Side-chain changes in a minibinder against Coxiella burnetii uL13

The binder covers a surface of large ribosomal subunit protein uL13 made of short helices and the loops between them, with hydrophobic side chains in the middle and arginine and lysine around the edge. The binder itself is a helical protein of 94 residues. All structures and binding effects described here are computed, and none has been measured.

Target sequence: MATYMANAKTVSPRWLLVNAEGKTLGRLASRIAAILRGKHKAEFTPHVDAGDFVVVINVDKLKVTGNKTQDKQYHHHSGYPGGLKTINFADLQAKKPQRILELAIKGMLPKGPLGRQLYRKLKIYAGDQHPHQAQQPELIDL

Starting binder sequence: GEEEKERRLEELLTNYVVMMAAGEDLIEYAKKNIDKIEKEDLKKAIEEYKEANDKLYEEFKEFAEEVEDENLKQILRRMAADYEEVMEELYELL

This is the structural model for those sequences.
Amino acid sequence: MATYMANAKTVSPRWLLVNAEGKTLGRLASRIAAILRGKHKAEFTPHVDAGDFVVVINVDKLKVTGNKTQDKQYHHHSGYPGGLKTINFADLQAKKPQRILELAIKGMLPKGPLGRQLYRKLKIYAGDQHPHQAQQPELIDL
Amino acid sequence: GEEEKERRLEELLTNYVVMMAAGEDLIEYAKKNIDKIEKEDLKKAIEEYKEANDKLYEEFKEFAEEVEDENLKQILRRMAADYEEVMEELYELL
């Protein structure tokens, strides 16, 4: 049994669909990171990438808890004119909501080649559409 | 209680995301414009970034010492280490 479970031929990654609407950043990021690492699968082994592909939609509708999290400190760059911008959480959510979840999950994945490989299995989209219909991702509720 | 710890973690995570986004953007800008940026202007931008995030860095380390969950402790220590790496890379550009 052990050698059979460790064989890459017997490990089938799934494609999963996650709707981010109404989810909090912390819970969603930690649960997705665990799925990418394959910790939810009994056949997990360190030398085999057994993690699933995860498609996340509606990340622009991620739940923001309280006004304090939206009024986060400004990073003020008073350097070279025209080159640097002040960044806050509200700006990220309005312009690049995918980046919010990407950075949170990346911070929870291993450093190095394995982490980069796992991160490539993550597909994040701001709206309700994605180009992965051929893979028939299975909707799950996190 | 546990609800307060979850709220504190969520706040730290949102601050971490902003810190990393700002740091990555500053590094990228500095690398692309290294021949054009006055060294003193870059130094000032780096010090402003540091000033904005030094308290957050200490919060990652302090909360890591307060939590008992080993996974959470390692995540918080990772967040502190990521800040250190951003600062190292920024200073290397000077």

The first design carries E10N/D41E/E59D. Binder E10 rests on target L25 and hydrogen-bonds to the backbone of L25 and G26, while D41 and E59 have no stable contacts. Computed binding is about the same. N10 keeps the bond to target G26, and E41 reaches target Y80 and P81, so small losses and gains may cancel. The start remains the best design so far.

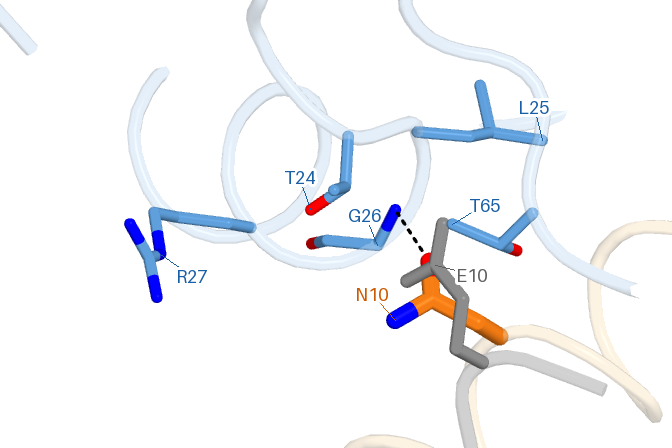
E10N beside target T24, L25, G26 and R27, with the old side chain gray, the new one orange and target residues blue. Each close-up shows one of several predicted models, with close polar atoms joined by dashes; a bond that most other predictions lack is treated as absent in the text.

In M20L/N71Q, the original M20 lies against target L103 and N71 has no steady partner. The design is predicted to bind about as well as the start and is set aside. L20 also meets target L103, suggesting that either hydrophobic side chain can cover it, and Q71 only grazes target R37.

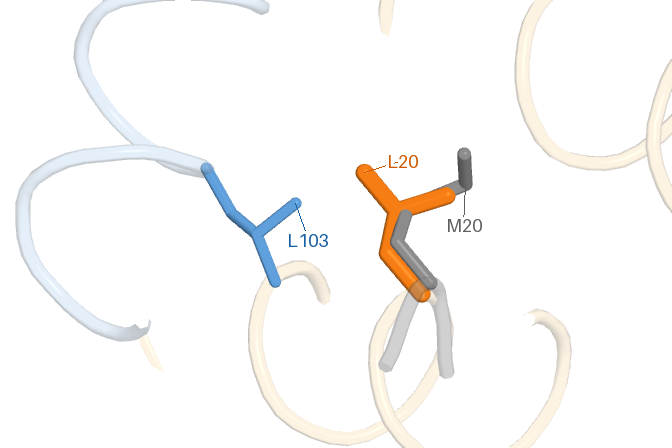
M20L and target L103.

T14G/V18K replaces binder T14, which touches target F89, and V18, which sits against target I87, N88 and F89. This is a poorer predicted binder, and both changes are dropped. G14 hardly reaches the target, and the binder shifts, with K18 forming a salt bridge to target D71 and a hydrogen bond to T69. These probably fail to repay the loss of close nonpolar packing around F89, and glycine may also loosen the helix.

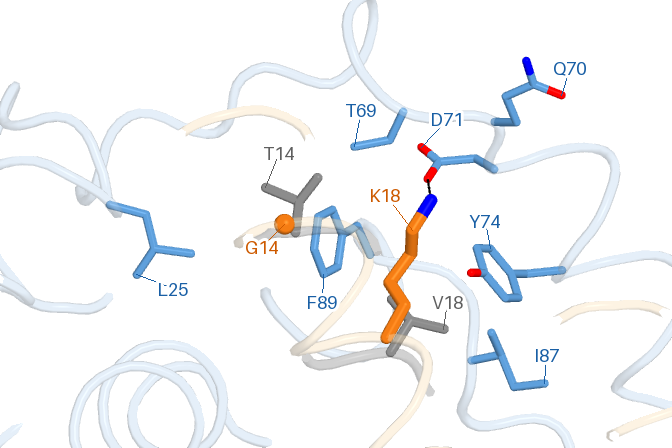
T14G and V18K among target T69, D71, Y74, I87 and F89.

E10Y/D25Q alters two acidic residues: E10, bonded to the target backbone, and D25, which touches target I87 and pairs with R99. Predicted binding hardly moves, so the start is retained. Y10 lies on target G26 and R27, and Q25 on target L84 and I87. The added packing may offset the lost polar bonds.

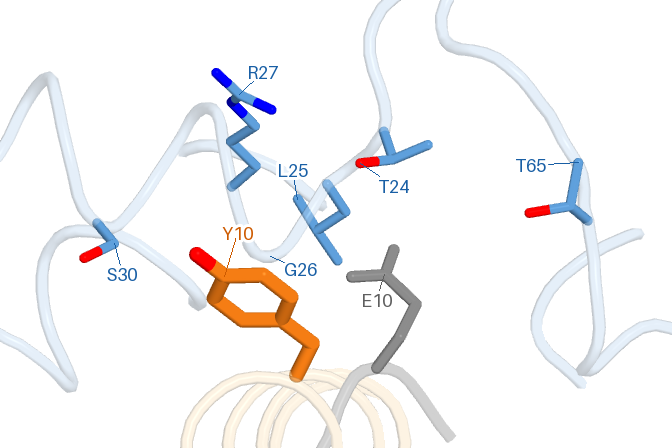
E10Y near target L25, G26, R27 and S30.

E48K/A52S falls on the binder's second helix, where E48 and A52 just brush target H77 and H75, respectively. Computed binding goes up, making this the best design so far. K48 has no steady contact, but the binder settles differently, with S52, V18 and N53 all against target Y74. Covering that ring may explain the gain, though neither change is tested alone.

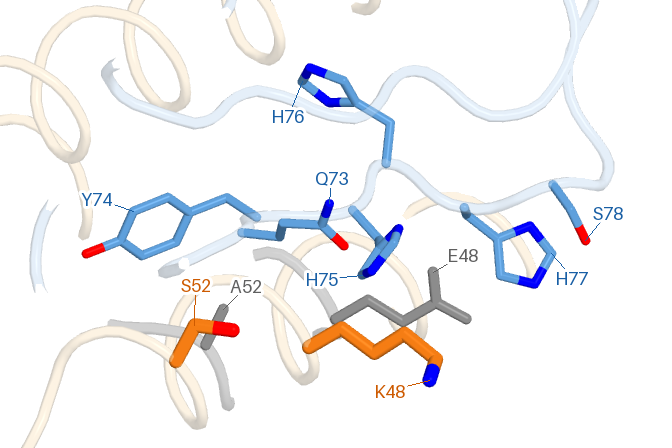
E48K and A52S opposite target Q73 through S78.

On this new background, A22M/Y29V replaces A22, now touching target Y74, and Y29, which rests on target P81 and bonds to its backbone. The pair is predicted to impair binding and is not kept. M22 contacts target Y74, H75, H76 and I87, and V29 meets target H77 and G79, while binder V18 loses target I87 and N88. The long methionine may displace its neighbor, although the missing tyrosine could also contribute.

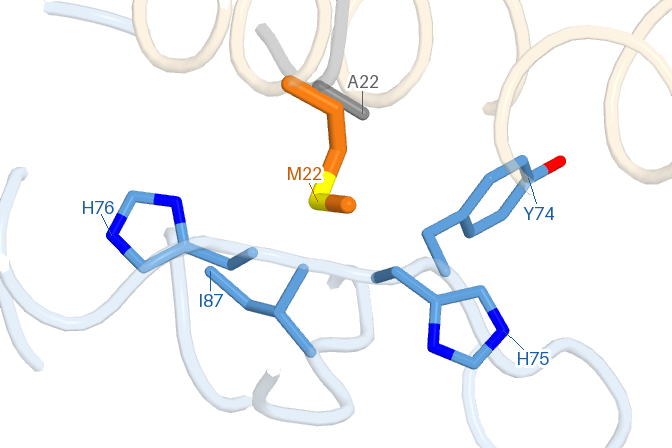
A22M with target Y74, H75, H76 and I87.

N15Y/L26N changes N15, which skims target T69 and Y74, and L26, which touches target H76. The result is a comparable predicted binder and is left aside. Y15 bonds to target Q70 and leans on Y74, and N26 meets target S78. However, binder M20 loses target L103 and A21 loses its bond to target R99, which may cancel the gains.

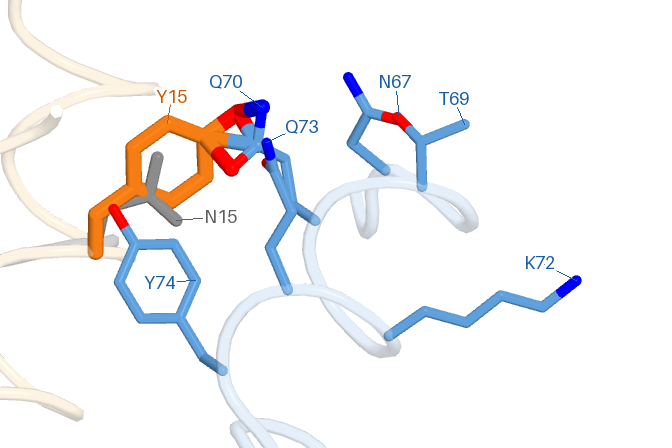
N15Y near target T69, Q70 and Y74.

Next comes L9F/A45M. Binder L9 makes no lasting contact, and A45 touches target H77. The design is predicted to bind better and becomes the best design so far. F9 reaches target M108, whereas M45 finds no steady partner. A larger hydrophobic patch around M108 is the likelier cause, but the two changes are not separated.

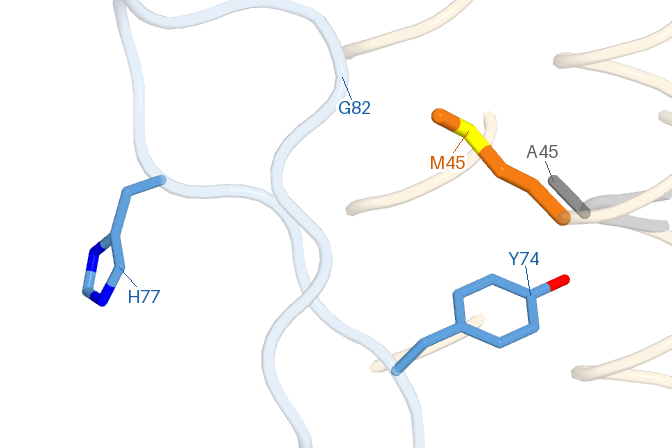
A45M with target Y74, H77 and G82.

I46L/R78Y involves I46, which has no stable target contact, and R78, which bonds to the backbone of target K106 and L109 and lies against G107 and the like-charged K111. Computed binding stays level, and neither change is adopted. L46 remains out of contact, and Y78 lies along target L109, P110 and K111. Relief of charge repulsion may balance the loss of the backbone bonds and of binder E85's salt bridge.

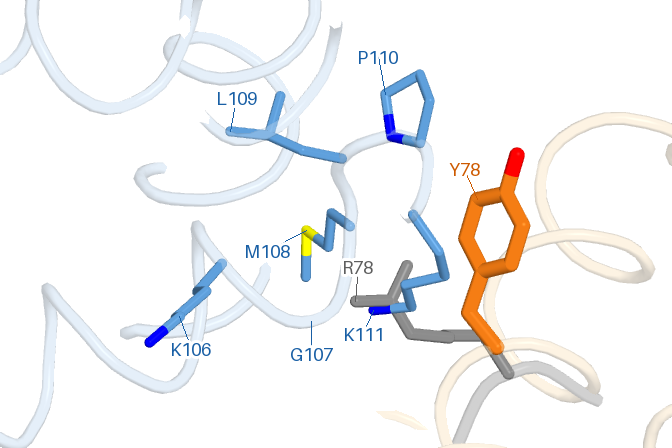
R78Y beside target K106 through K111.

In T14I/A22N/L26F, the old T14 touches target F89, A22 grazes target I87, and L26 by now has no steady contact. The set is predicted to improve binding slightly and is carried forward. I14 stays on target F89, N22 meets target T86 and bonds to the I87 backbone, and F26 covers target L84. Better nonpolar packing and the new hydrogen bond could each contribute.

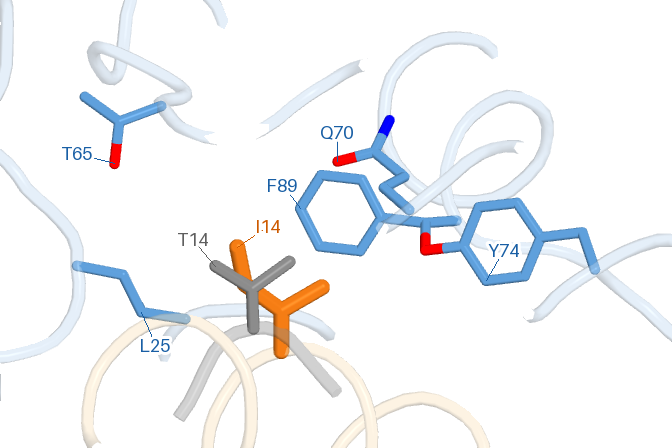
T14I among target L25, T65, Q70, Y74 and F89.

V17W/F26M replaces V17, nestled against target I100, L103 and A104, and F26, on target L84. Computed binding goes down sharply, and the design is discarded. W17 spreads across target F89, L92, K96, R99, I100 and L103, while M26 keeps target L84 and adds Y80. The binder shifts, and its E6 and E10 lose their bonds to target L25 through R27. Tryptophan is probably too large for the space that valine fills, forcing the helix out of position.

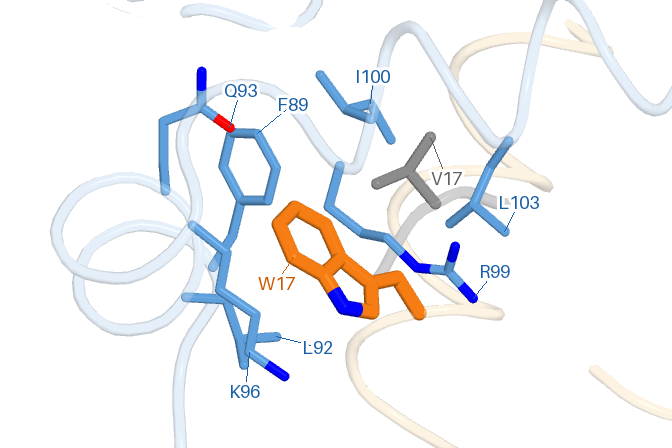
V17W with target F89, L92, K96, R99, I100 and L103.

Y29S/M45L/N53L changes Y29, which touches target L84 and bonds to the G82 backbone, M45, now on target Y80 and P81, and N53, now without a steady partner. Predicted binding is essentially unchanged, so the best design so far stands. L45 keeps target Y80, and neither S29 nor L53 holds a contact. Bonds to target R99 also disappear, and the contacts do not explain why these losses cost so little.

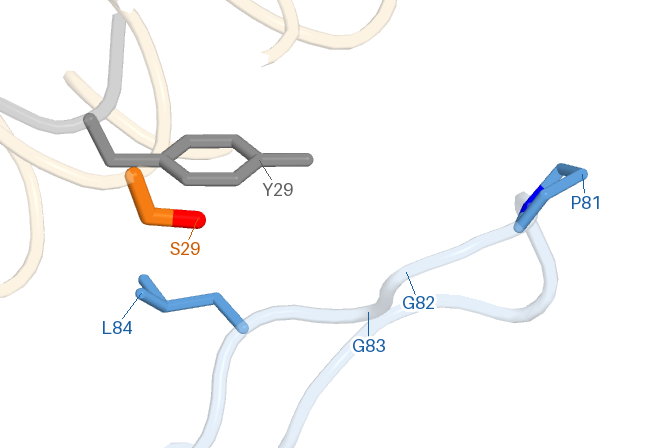
Y29S beside target P81 through L84.

E10F/E11N replaces E10, bonded to the backbone of target L25 and G26, and E11, which has no regular partner. This design is predicted to bind neither better nor worse and is not retained. F10 lies on target G26 and R27, and N11 hydrogen-bonds to target N67 and Q70. As with tyrosine at position 10, new contacts seem to make up for the old bonds.

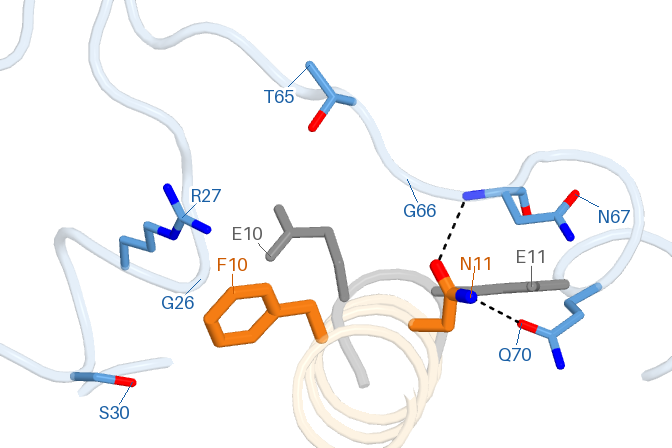
E10F and E11N near target G26, R27, N67 and Q70.

N22S/F26L/M45Q revisits N22, at target T86 and I87, F26, on target L84, and M45, on target Y80 and P81. Computed binding holds steady, and the earlier residues stay. S22 touches target I87 and bonds to Y80 through its own backbone, L26 moves onto target Y80, and Q45 keeps the methionine's partners. This target loop appears to accept several arrangements.

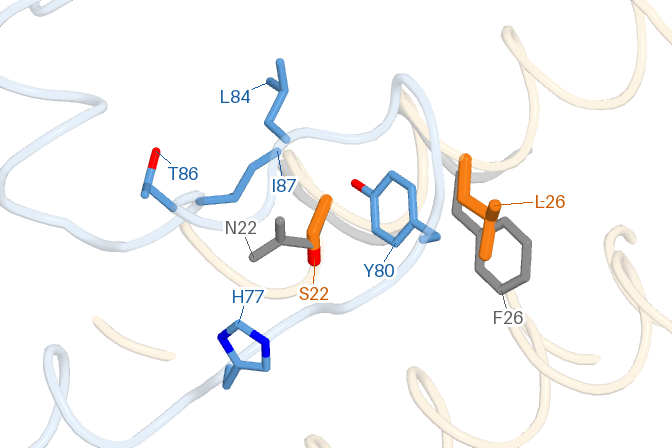
N22S and F26L with target H77, Y80, L84, T86 and I87.

In A21D/Y49L, the original A21 sits against target L92 with its backbone bonded to R99, and Y49 only brushes target Y80. The design is predicted to bind worse and is dropped. D21 stays on target L92 and forms salt bridges with K96 and R99, and L49 rests on target Y80, but binder D25 loses its bridge to R99. The aspartate may merely compete for that arginine while paying to bury a charge beside a leucine, though Y49L could share the cost.

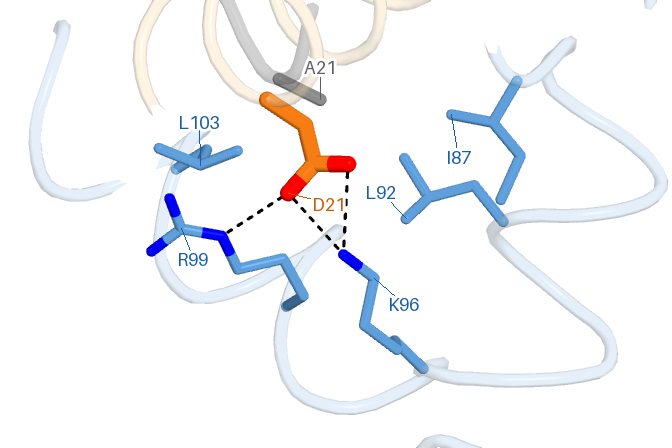
A21D among target I87, L92, K96, R99 and L103.

The best design overall carries L9F/T14I/A22N/L26F/A45M/E48K/A52S and is a far better predicted binder than the start.

Its sequence: GEEEKERRFEELLINYVVMMANGEDFIEYAKKNIDKIEKEDLKKMIEKYKESNDKLYEEFKEFAEEVEDENLKQILRRMAADYEEVMEELYELL

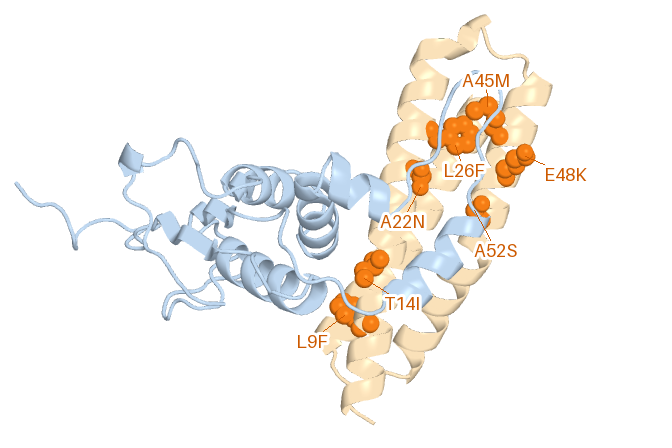
The final complex, with the target pale blue, the binder pale orange and side chains that differ from the start as orange spheres.

The predictions favor a binder whose first helix lays a closely fitted hydrophobic stripe across the target: F9 and L13 on target M108, I14 and V18 on target F89, V17 and M20 on target L103, and A21 on target L92. Compact nonpolar side chains appear to suit positions 14, 17, 18 and 21, while phenylalanine fits toward the ends, at 9 and 26. A short polar residue suits position 22, and K48 with S52 is favored as a pair.

Around that stripe, acidic residues meet the basic rim, with binder E6 at target R27, E24 and D25 at target R99, and D82 and E85 at target K111. Binder positions 10, 26, 45 and 78 accept varied chemistry with little predicted effect. Although every design combines changes, the predictions argue against great bulk at 17, glycine at 14 with lysine at 18, methionine at 22 with valine at 29, and a charge at 21, even where these add contacts.